Designing a minibinder against a tautomerase family protein

The target is a tautomerase enzyme family protein from Pseudomonadota.

Target sequence: MPFTRIALREGKSAEYRRALSEGVHCALQHAFAVPVDDIFMTVTEHSADNFFYGRDYLGIARSDDLVMIQITANNTRTLEQKRELYRLIADQLAQRPGVRREDVFVSLVEVLKEDWSFGNGIAQYVS

Starting binder sequence: SKYEKEVLKEVLEIQRKAAKNVDSRKEAIEIFLEVYDKLKALGLDKLAIKLYDIFQDNSDDYKKAFYNQAKALKKFMKEEYGYED

Folding the sequences together gives this model.
Amino acid sequence: MPFTRIALREGKSAEYRRALSEGVHCALQHAFAVPVDDIFMTVTEHSADNFFYGRDYLGIARSDDLVMIQITANNTRTLEQKRELYRLIADQLAQRPGVRREDVFVSLVEVLKEDWSFGNGIAQYVS
Amino acid sequence: SKYEKEVLKEVLEIQRKAAKNVDSRKEAIEIFLEVYDKLKALGLDKLAIKLYDIFQDNSDDYKKAFYNQAKALKKFMKEEYGYED
């Protein structure tokens, strides 16, 4: 069960934003075994005045096309699966919609199953 | 329900074979996603979610994941249909 937030600069088409969501979901399916219907994502657009980042931090040259991706997921995955996730996200987004690998920023936030309520004010994993 | 039983028996056999024979993470994930889809198609959402939970909890040993899924499925089939193996 992942919850994903995708942030980018305004000005991309709806098709571009859909491709971001679909590419990240595909990576989650094949790296984290996330079923196709287990999808919870937001894509948010920001003006240049609301979107700040290190254009060269760690020697990685980032452009105006930077996509920052935060994924909240259960803490049940190995380091190797996390590496596979990061690789697959970069691969998927490079293919469609064509984001440079340097412009794919991923932060994985691990949580416990008790940290979820999927609706109705219930912790479904621990009920 | 006769159709449901037949699908569940097929799933159980898939899981038992995978518990013995699966040799890659990619193959294991593909098999699990197929199992999940079959259960969802039967309207067995709670069971599908339970098997998904077992799979993600055993991400370091997918043979163990399938073994534990097979146990859970067999228990469900015994409770719902009186299945004996």

All structures and binding effects described here are computer predictions, not measurements.

Step 1. Q: In helix 3 of the binder, D53 forms a salt bridge with the target's K113. What does D53→S do? A: The variant comes out behind the starting design in the prediction, so the start remains the running best. Serine hydrogen-bonds to K113 and rests against the target's Y125, but it cannot pair charges. The missing salt bridge is a likely cost, though the binder's Y36 also loses contact with the target's D37.

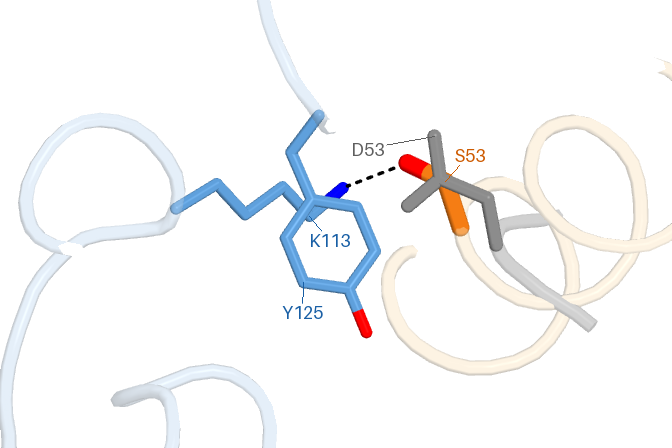
D53→S beside the target's K113 and Y125, with the old side chain gray, the new one orange and target residues blue. These views use one predicted model apiece and draw its polar contacts as dashes; the text follows the consensus of the predictions, so the two can differ.

Step 2. Q: The binder's loop residue S59 hydrogen-bonds to the target's Q81 and to the backbone of its T76. How does S59→D fare? A: Predicted binding is much weaker. Aspartate makes neither bond and only grazes the target's T78, while the binder's D57 loses its salt bridge to K113. The site probably suits a small hydroxyl that can both donate and accept hydrogen bonds.

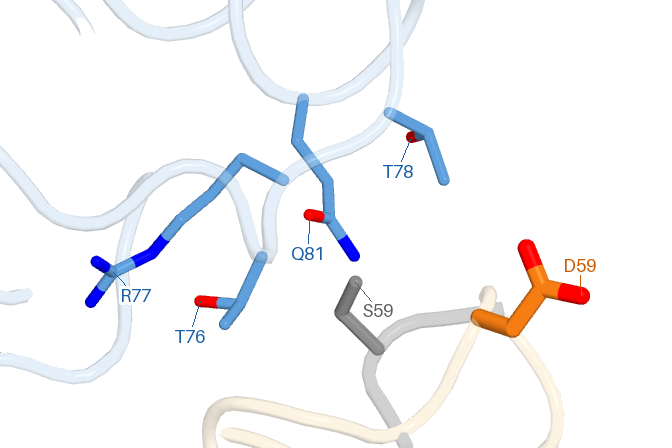
S59→D with the target's T76, R77, T78 and Q81.

Step 3. Q: The binder's L33, in helix 2, and F55, in helix 3, both lean on the target's A33. What follows from L33→F together with F55→R? A: The pair falls far behind in the prediction. The new phenylalanine spreads over the target's Q29, A33, V34 and P35, and arginine still reaches A33. Placing a charge against this nonpolar spot may be costly, but the effects of the two changes cannot be separated.

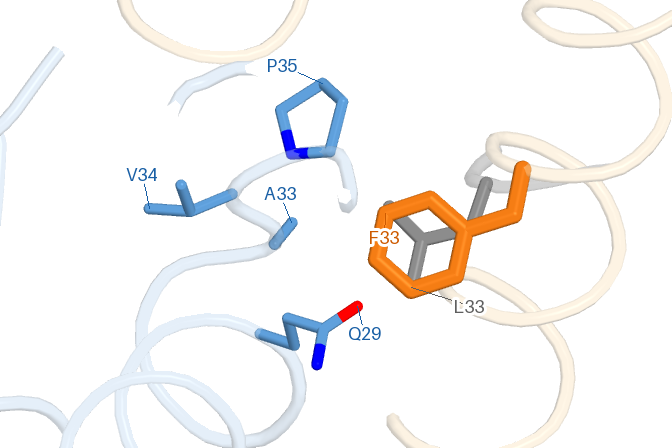
L33→F with the target's Q29, A33, V34 and P35.

Step 4. Q: The binder's L33 touches the target's A33, D53 pairs with K113, and Q56 in helix 3 hydrogen-bonds to N74, R77 and T76. What happens with L33→H, D53→V and Q56→E? A: Predicted binding is stronger, and all three changes enter the running best. H33 hydrogen-bonds to the target backbone at A33 and V34. V53 gives up the salt bridge and lies against K113 and Y125. E56 keeps the bonds to N74 and T76, adds one to the backbone of the target's M1 and forms a salt bridge with R77. The new polar contacts plausibly explain the gain, though this step cannot credit any single change.

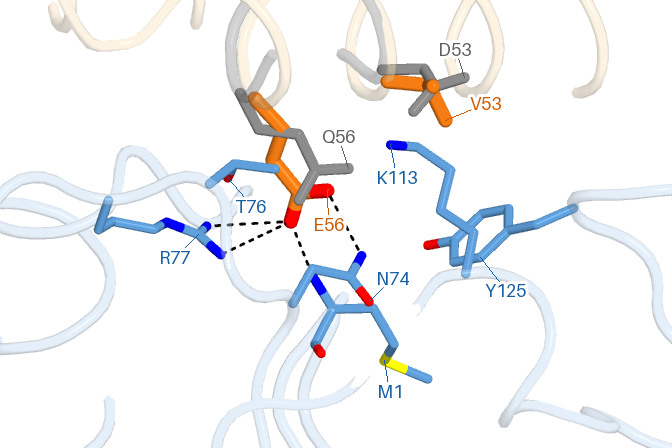
Q56→E and D53→V with the target's M1, N74, T76, R77, K113 and Y125.

Step 5. Q: The binder's H33 bonds to the target backbone at A33 and V34, and Y62 in helix 4 hydrogen-bonds to the target's Q81. What is the effect of H33→Q with Y62→H? A: The prediction puts this variant far behind the running best. Glutamine merely brushes the target's Q29 and V34, and H62 finds no lasting partner. Both replacements are polar, yet neither reproduces the old bonds, which suggests that shape and reach matter. Either change could account for most of the loss.

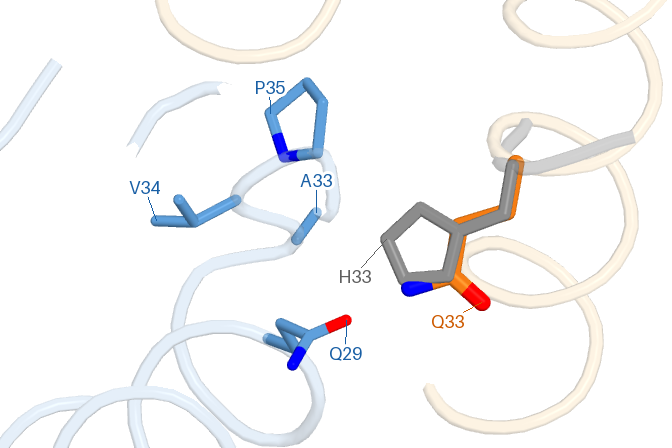
H33→Q with the target's Q29, A33, V34 and P35.

Step 6. Q: The binder's S59 bonds to the backbone of the target's T76, and to Q81 through both its own side chain and its backbone. How does S59→H compare? A: It comes out behind in the prediction. Histidine keeps the bonds that involve backbone and settles against T76 and R77, but the side-chain bond to Q81 disappears. Aspartate lost that bond too, so serine's hydroxyl seems particularly well placed.

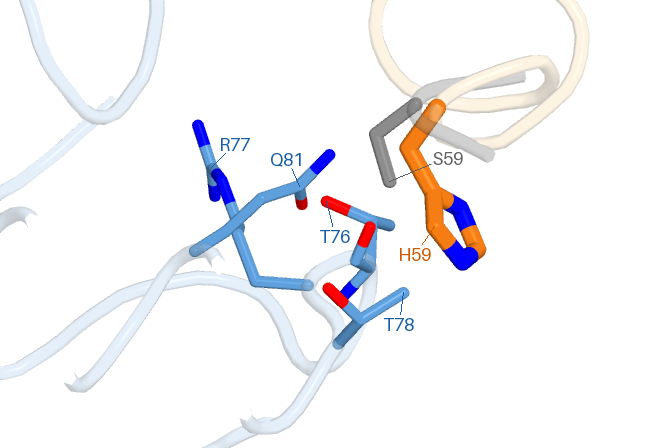
S59→H with the target's T76, R77, T78 and Q81.

Step 7. Q: The binder's F55 covers the target's A33. What does F55→H do? A: Predicted binding is weaker. The smaller, more polar ring hardly reaches A33, and the binder's H33 loses its bond to that residue's backbone. An alanine methyl group is probably better covered by a nonpolar ring.

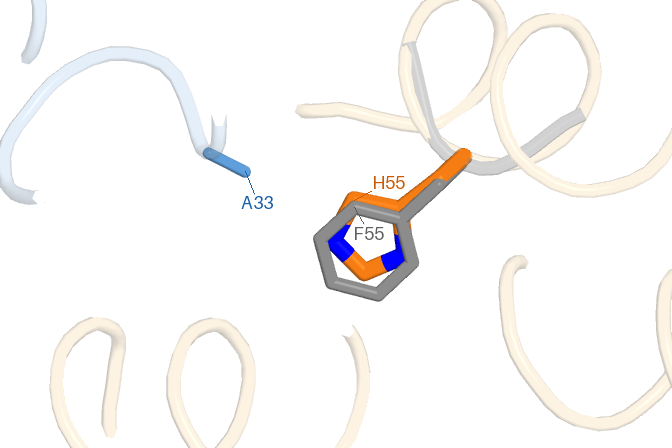
F55→H with the target's A33.

Step 8. Q: The binder's E56 bonds to the target's M1, N74 and T76 and pairs with R77. What comes of E56→D? A: The variant finishes behind the running best in the prediction. Aspartate forms salt bridges with both R77 and the target's K113 and still holds T76, but it loses M1 and N74. Charge alone appears insufficient, since glutamate's extra methylene group lets it reach those partners.

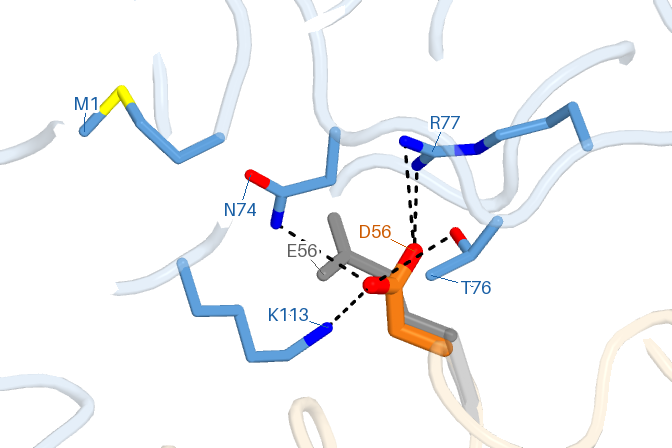
E56→D with the target's M1, N74, T76, R77 and K113.

Step 9. Q: In helix 2, the binder's Y36 lies against the target's P35 and hydrogen-bonds to D37, while E56 ties together M1, N74, T76 and R77. How do Y36→W and E56→M fare together? A: Predicted binding is far weaker. Tryptophan preserves the tyrosine's contacts, whereas methionine only rests against T76 and R77, without hydrogen bonds or a salt bridge. That makes position 56 the likelier cause, although neither change is tested alone.

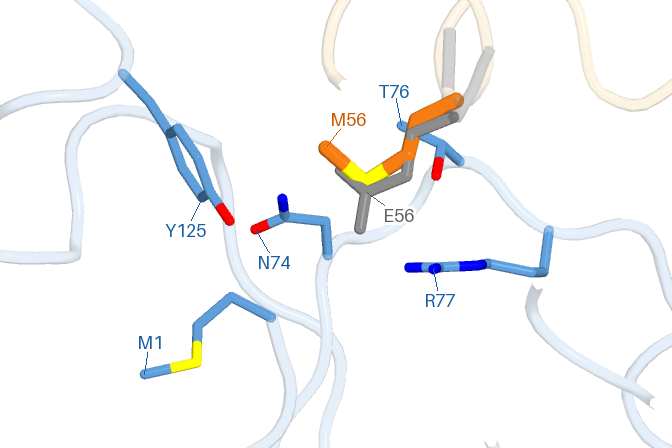
E56→M with the target's M1, N74, T76, R77 and Y125.

Step 10. Q: The binder's F32, in helix 2, skims the target's A33 and P35, and Y36 contacts P35 and D37. What happens with F32→Y and Y36→D? A: The design drops far behind in the prediction. It cannot be placed on the target with confidence, so its contacts are unknown. Removing the ring over P35 and setting an acid near D37 could be responsible, but that is conjecture.

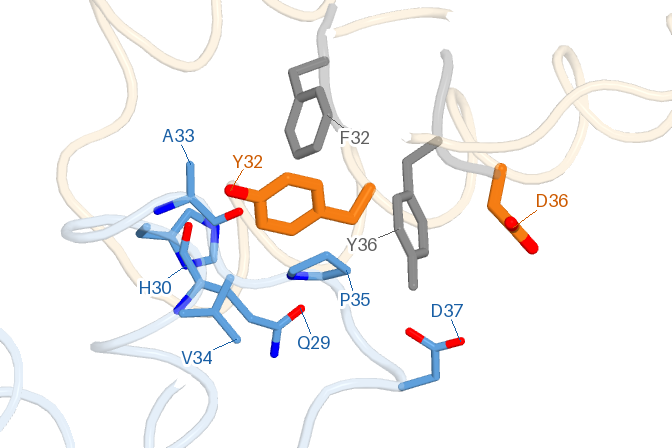
Y36→D and F32→Y, with the variant laid onto the earlier design's pose, near the target's Q29, H30, A33, V34, P35 and D37.

Step 11. Q: The binder's Q15, in helix 1, has no regular contact with the target, and I49, in helix 3, just brushes the target's Y125. What do Q15→L and I49→F bring? A: This pair comes out ahead in the prediction, and both changes join the running best. L15 stays out of the interface, while F49 nestles against the target's F118 and Y125. Aromatic packing is the likelier source of the gain, though an indirect contribution from L15 is possible.

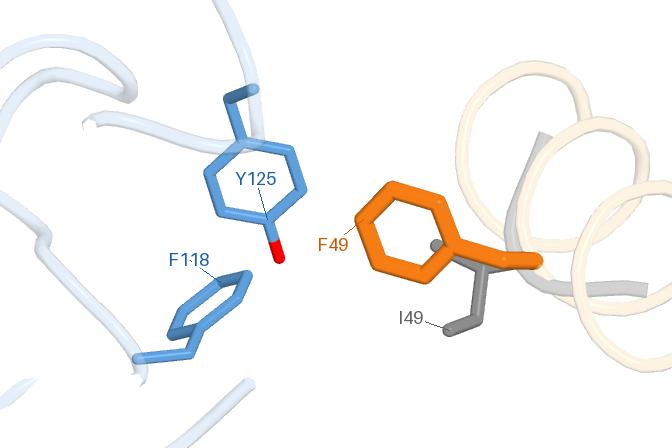
I49→F with the target's F118 and Y125.

Step 12. Q: With the binder's F49 now against the target's F118 and Y125, what does F49→V do? A: Predicted binding is weaker. Valine loses F118 and scarcely meets Y125. It is nonpolar, but apparently too short to reach across to this aromatic patch.

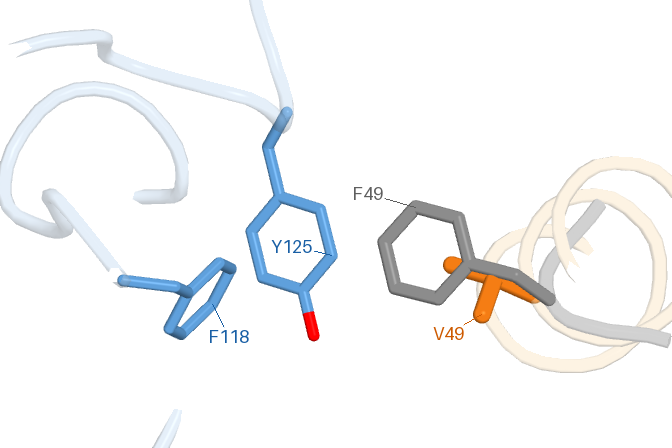
F49→V with the target's F118 and Y125.

Step 13. Q: The binder's V53 now rests only against the target's Y125. How does V53→D, a return to the starting residue, compare? A: The variant moves ahead in the prediction and becomes the running best. Aspartate stays against Y125, restores the salt bridge with the target's K113 and bonds to that lysine through its backbone. Nearby, the binder's F49 gains contact with the target's Q124, and E56 bonds to Y125. Together with step 1, this points to a preference for an acid here, and suggests that step 4 gained despite its valine.

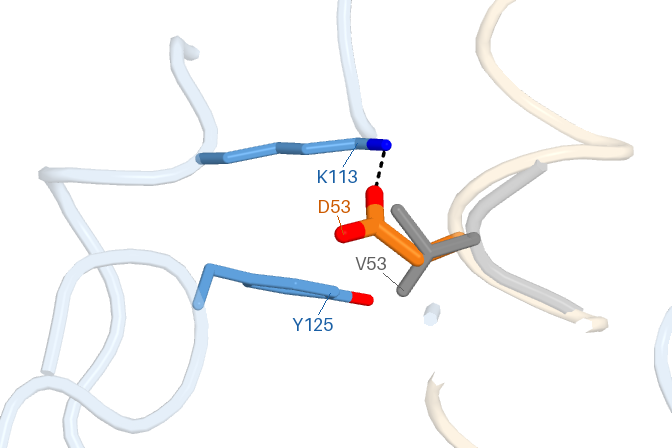
V53→D with the target's K113 and Y125.

Step 14. Q: The binder's loop residue D60 makes only glancing contact with the target's T78. What is the effect of D60→M? A: Predicted binding is much weaker. Methionine lightly touches T78 and the target's Q81, so the local contacts do not explain the drop. Farther away, the binder's H33 loses its bonds to the target's A33 and V34, and R25 loses a salt bridge with the target's E84. D60 may help shape the loop and position the helices.

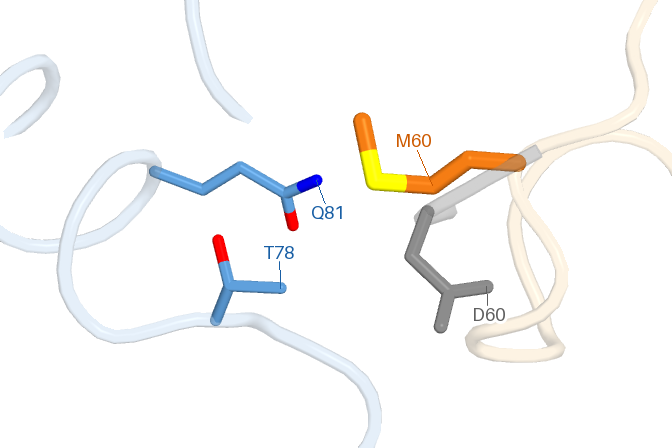
D60→M with the target's T78 and Q81.

Step 15. Q: The binder's F49 contacts the target's F118, Q124 and Y125. What follows from F49→I? A: It comes out behind in the prediction, with isoleucine making no stable contact with the target. Because L15 is still present, this step isolates the value of phenylalanine. As the valine result also suggests, the patch seems to need a ring's reach and flat surface.

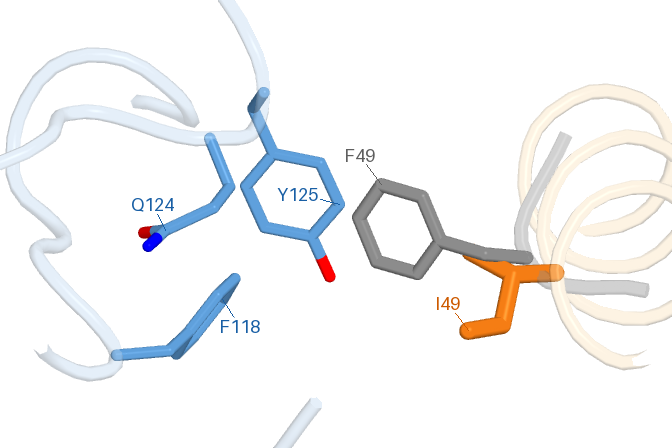
F49→I with the target's F118, Q124 and Y125.

Step 16. Q: The binder's E56 bonds to the target's M1, N74, T76 and Y125 and pairs with R77, while D57 in the same helix pairs with K113. What do E56→L and D57→R do? A: Predicted binding is far weaker, and no reliable arrangement of the complex emerges. Leucine cannot make glutamate's side-chain bonds, and arginine would bring positive charge toward K113. Either might be disruptive, but there are no dependable contacts to check this against.

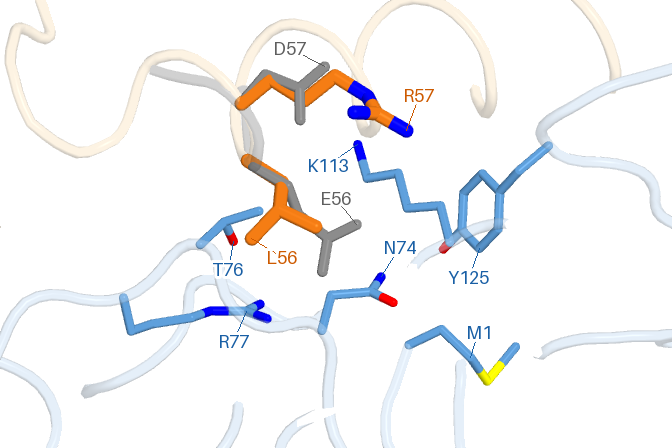
E56→L and D57→R, with the variant laid onto the earlier design's pose, near the target's M1, N74, T76, R77, K113 and Y125.

Step 17. Q: The binder's I29, in helix 2, touches the target's A33, Y36 engages P35 and D37, and Y62 bonds to Q81. How do I29→V, Y36→M and Y62→F fare? A: The prediction places the trio behind the running best. Valine still meets A33, but methionine only skims P35, and F62 has no consistent target contact. Losing the tyrosine hydroxyls, and with them the bonds to D37 and Q81, is a plausible reason, though the individual shares are unknown.

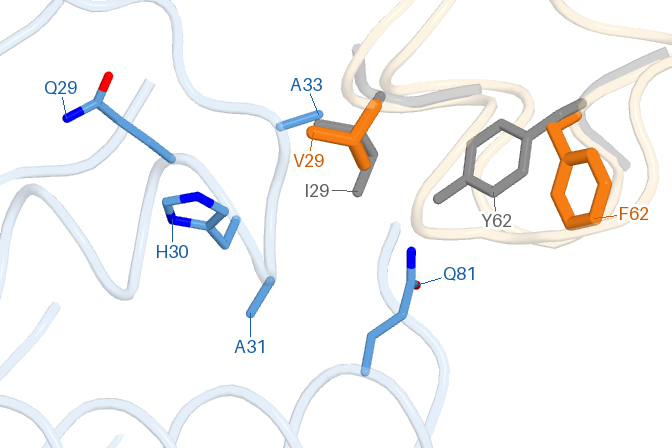
I29→V and Y62→F with the target's Q29, H30, A31, A33 and Q81.

Step 18. Q: The binder's F55 sits against the target's A33, and E56 engages M1, N74, T76, R77 and Y125. What happens with F55→W and E56→S? A: Predicted binding is weaker. Tryptophan maintains contact with A33. Serine keeps the backbone bond to T76 and finds the target's K113, but loses glutamate's other partners, and the binder's S59 and Y62 each lose a hydrogen bond to the target's Q81. The short, uncharged serine is the likelier cause, though tryptophan may contribute.

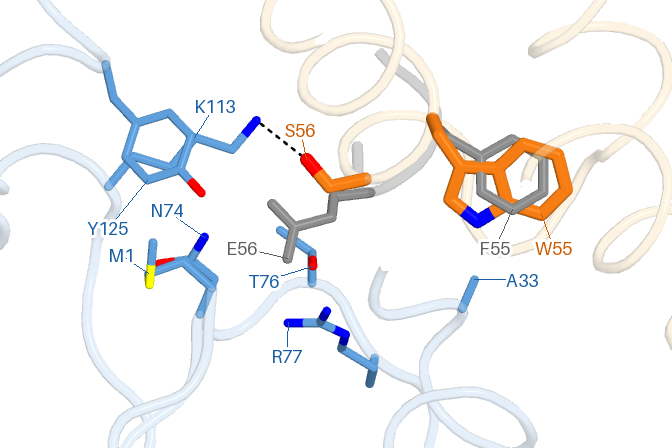
E56→S and F55→W with the target's M1, A33, N74, T76, R77, K113 and Y125.

The best design overall is the one from step 13, which carries Q15→L, L33→H, I49→F and Q56→E. It comes out far ahead of the start in the prediction, and its interface is modelled with confidence.

Final binder sequence: SKYEKEVLKEVLEILRKAAKNVDSRKEAIEIFHEVYDKLKALGLDKLAFKLYDIFEDNSDDYKKAFYNQAKALKKFMKEEYGYED

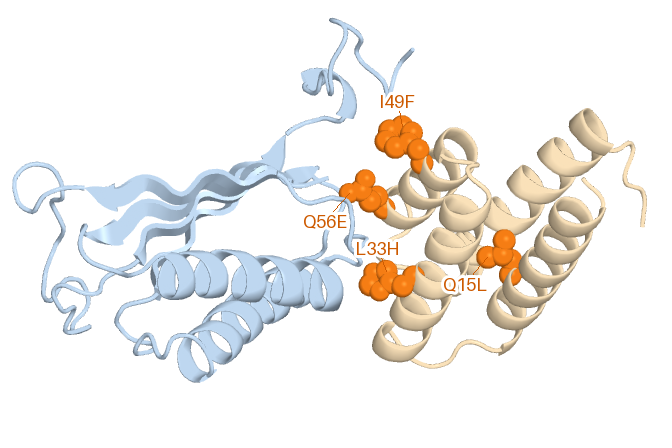
The final complex, with the target pale blue, the binder pale orange and the side chains that differ from the start as orange spheres.

For this target, the predictions favor acids on binder helix 3, facing the target's R77 and K113. Position 56 does best as glutamate, which is long enough to reach M1 and N74 while pairing with R77. Aspartates at 53 and 57 pair with K113. Phenylalanine is favored at binder position 49, against the target's F118, Q124 and Y125, and at 55, over its A33. In the binder's loop, the preferred residues are serine at 59, bonding to the target's T76 and Q81, and aspartate at 60, whose role appears indirect.

The predictions also favor histidine at binder position 33, for the target backbone at A33 and V34, and tyrosines at 36 and 62, for D37 and Q81, although that evidence comes only from combined changes. The binder's R25, K40 and Y52 engage the target's E84, D37 and D38 respectively, but are never varied.

The predictions argue against shortening or neutralizing the acid at binder position 56, removing the charge at 53, using smaller aliphatic residues at 49, placing a small polar ring at 55, and putting larger side chains at 59 or 60.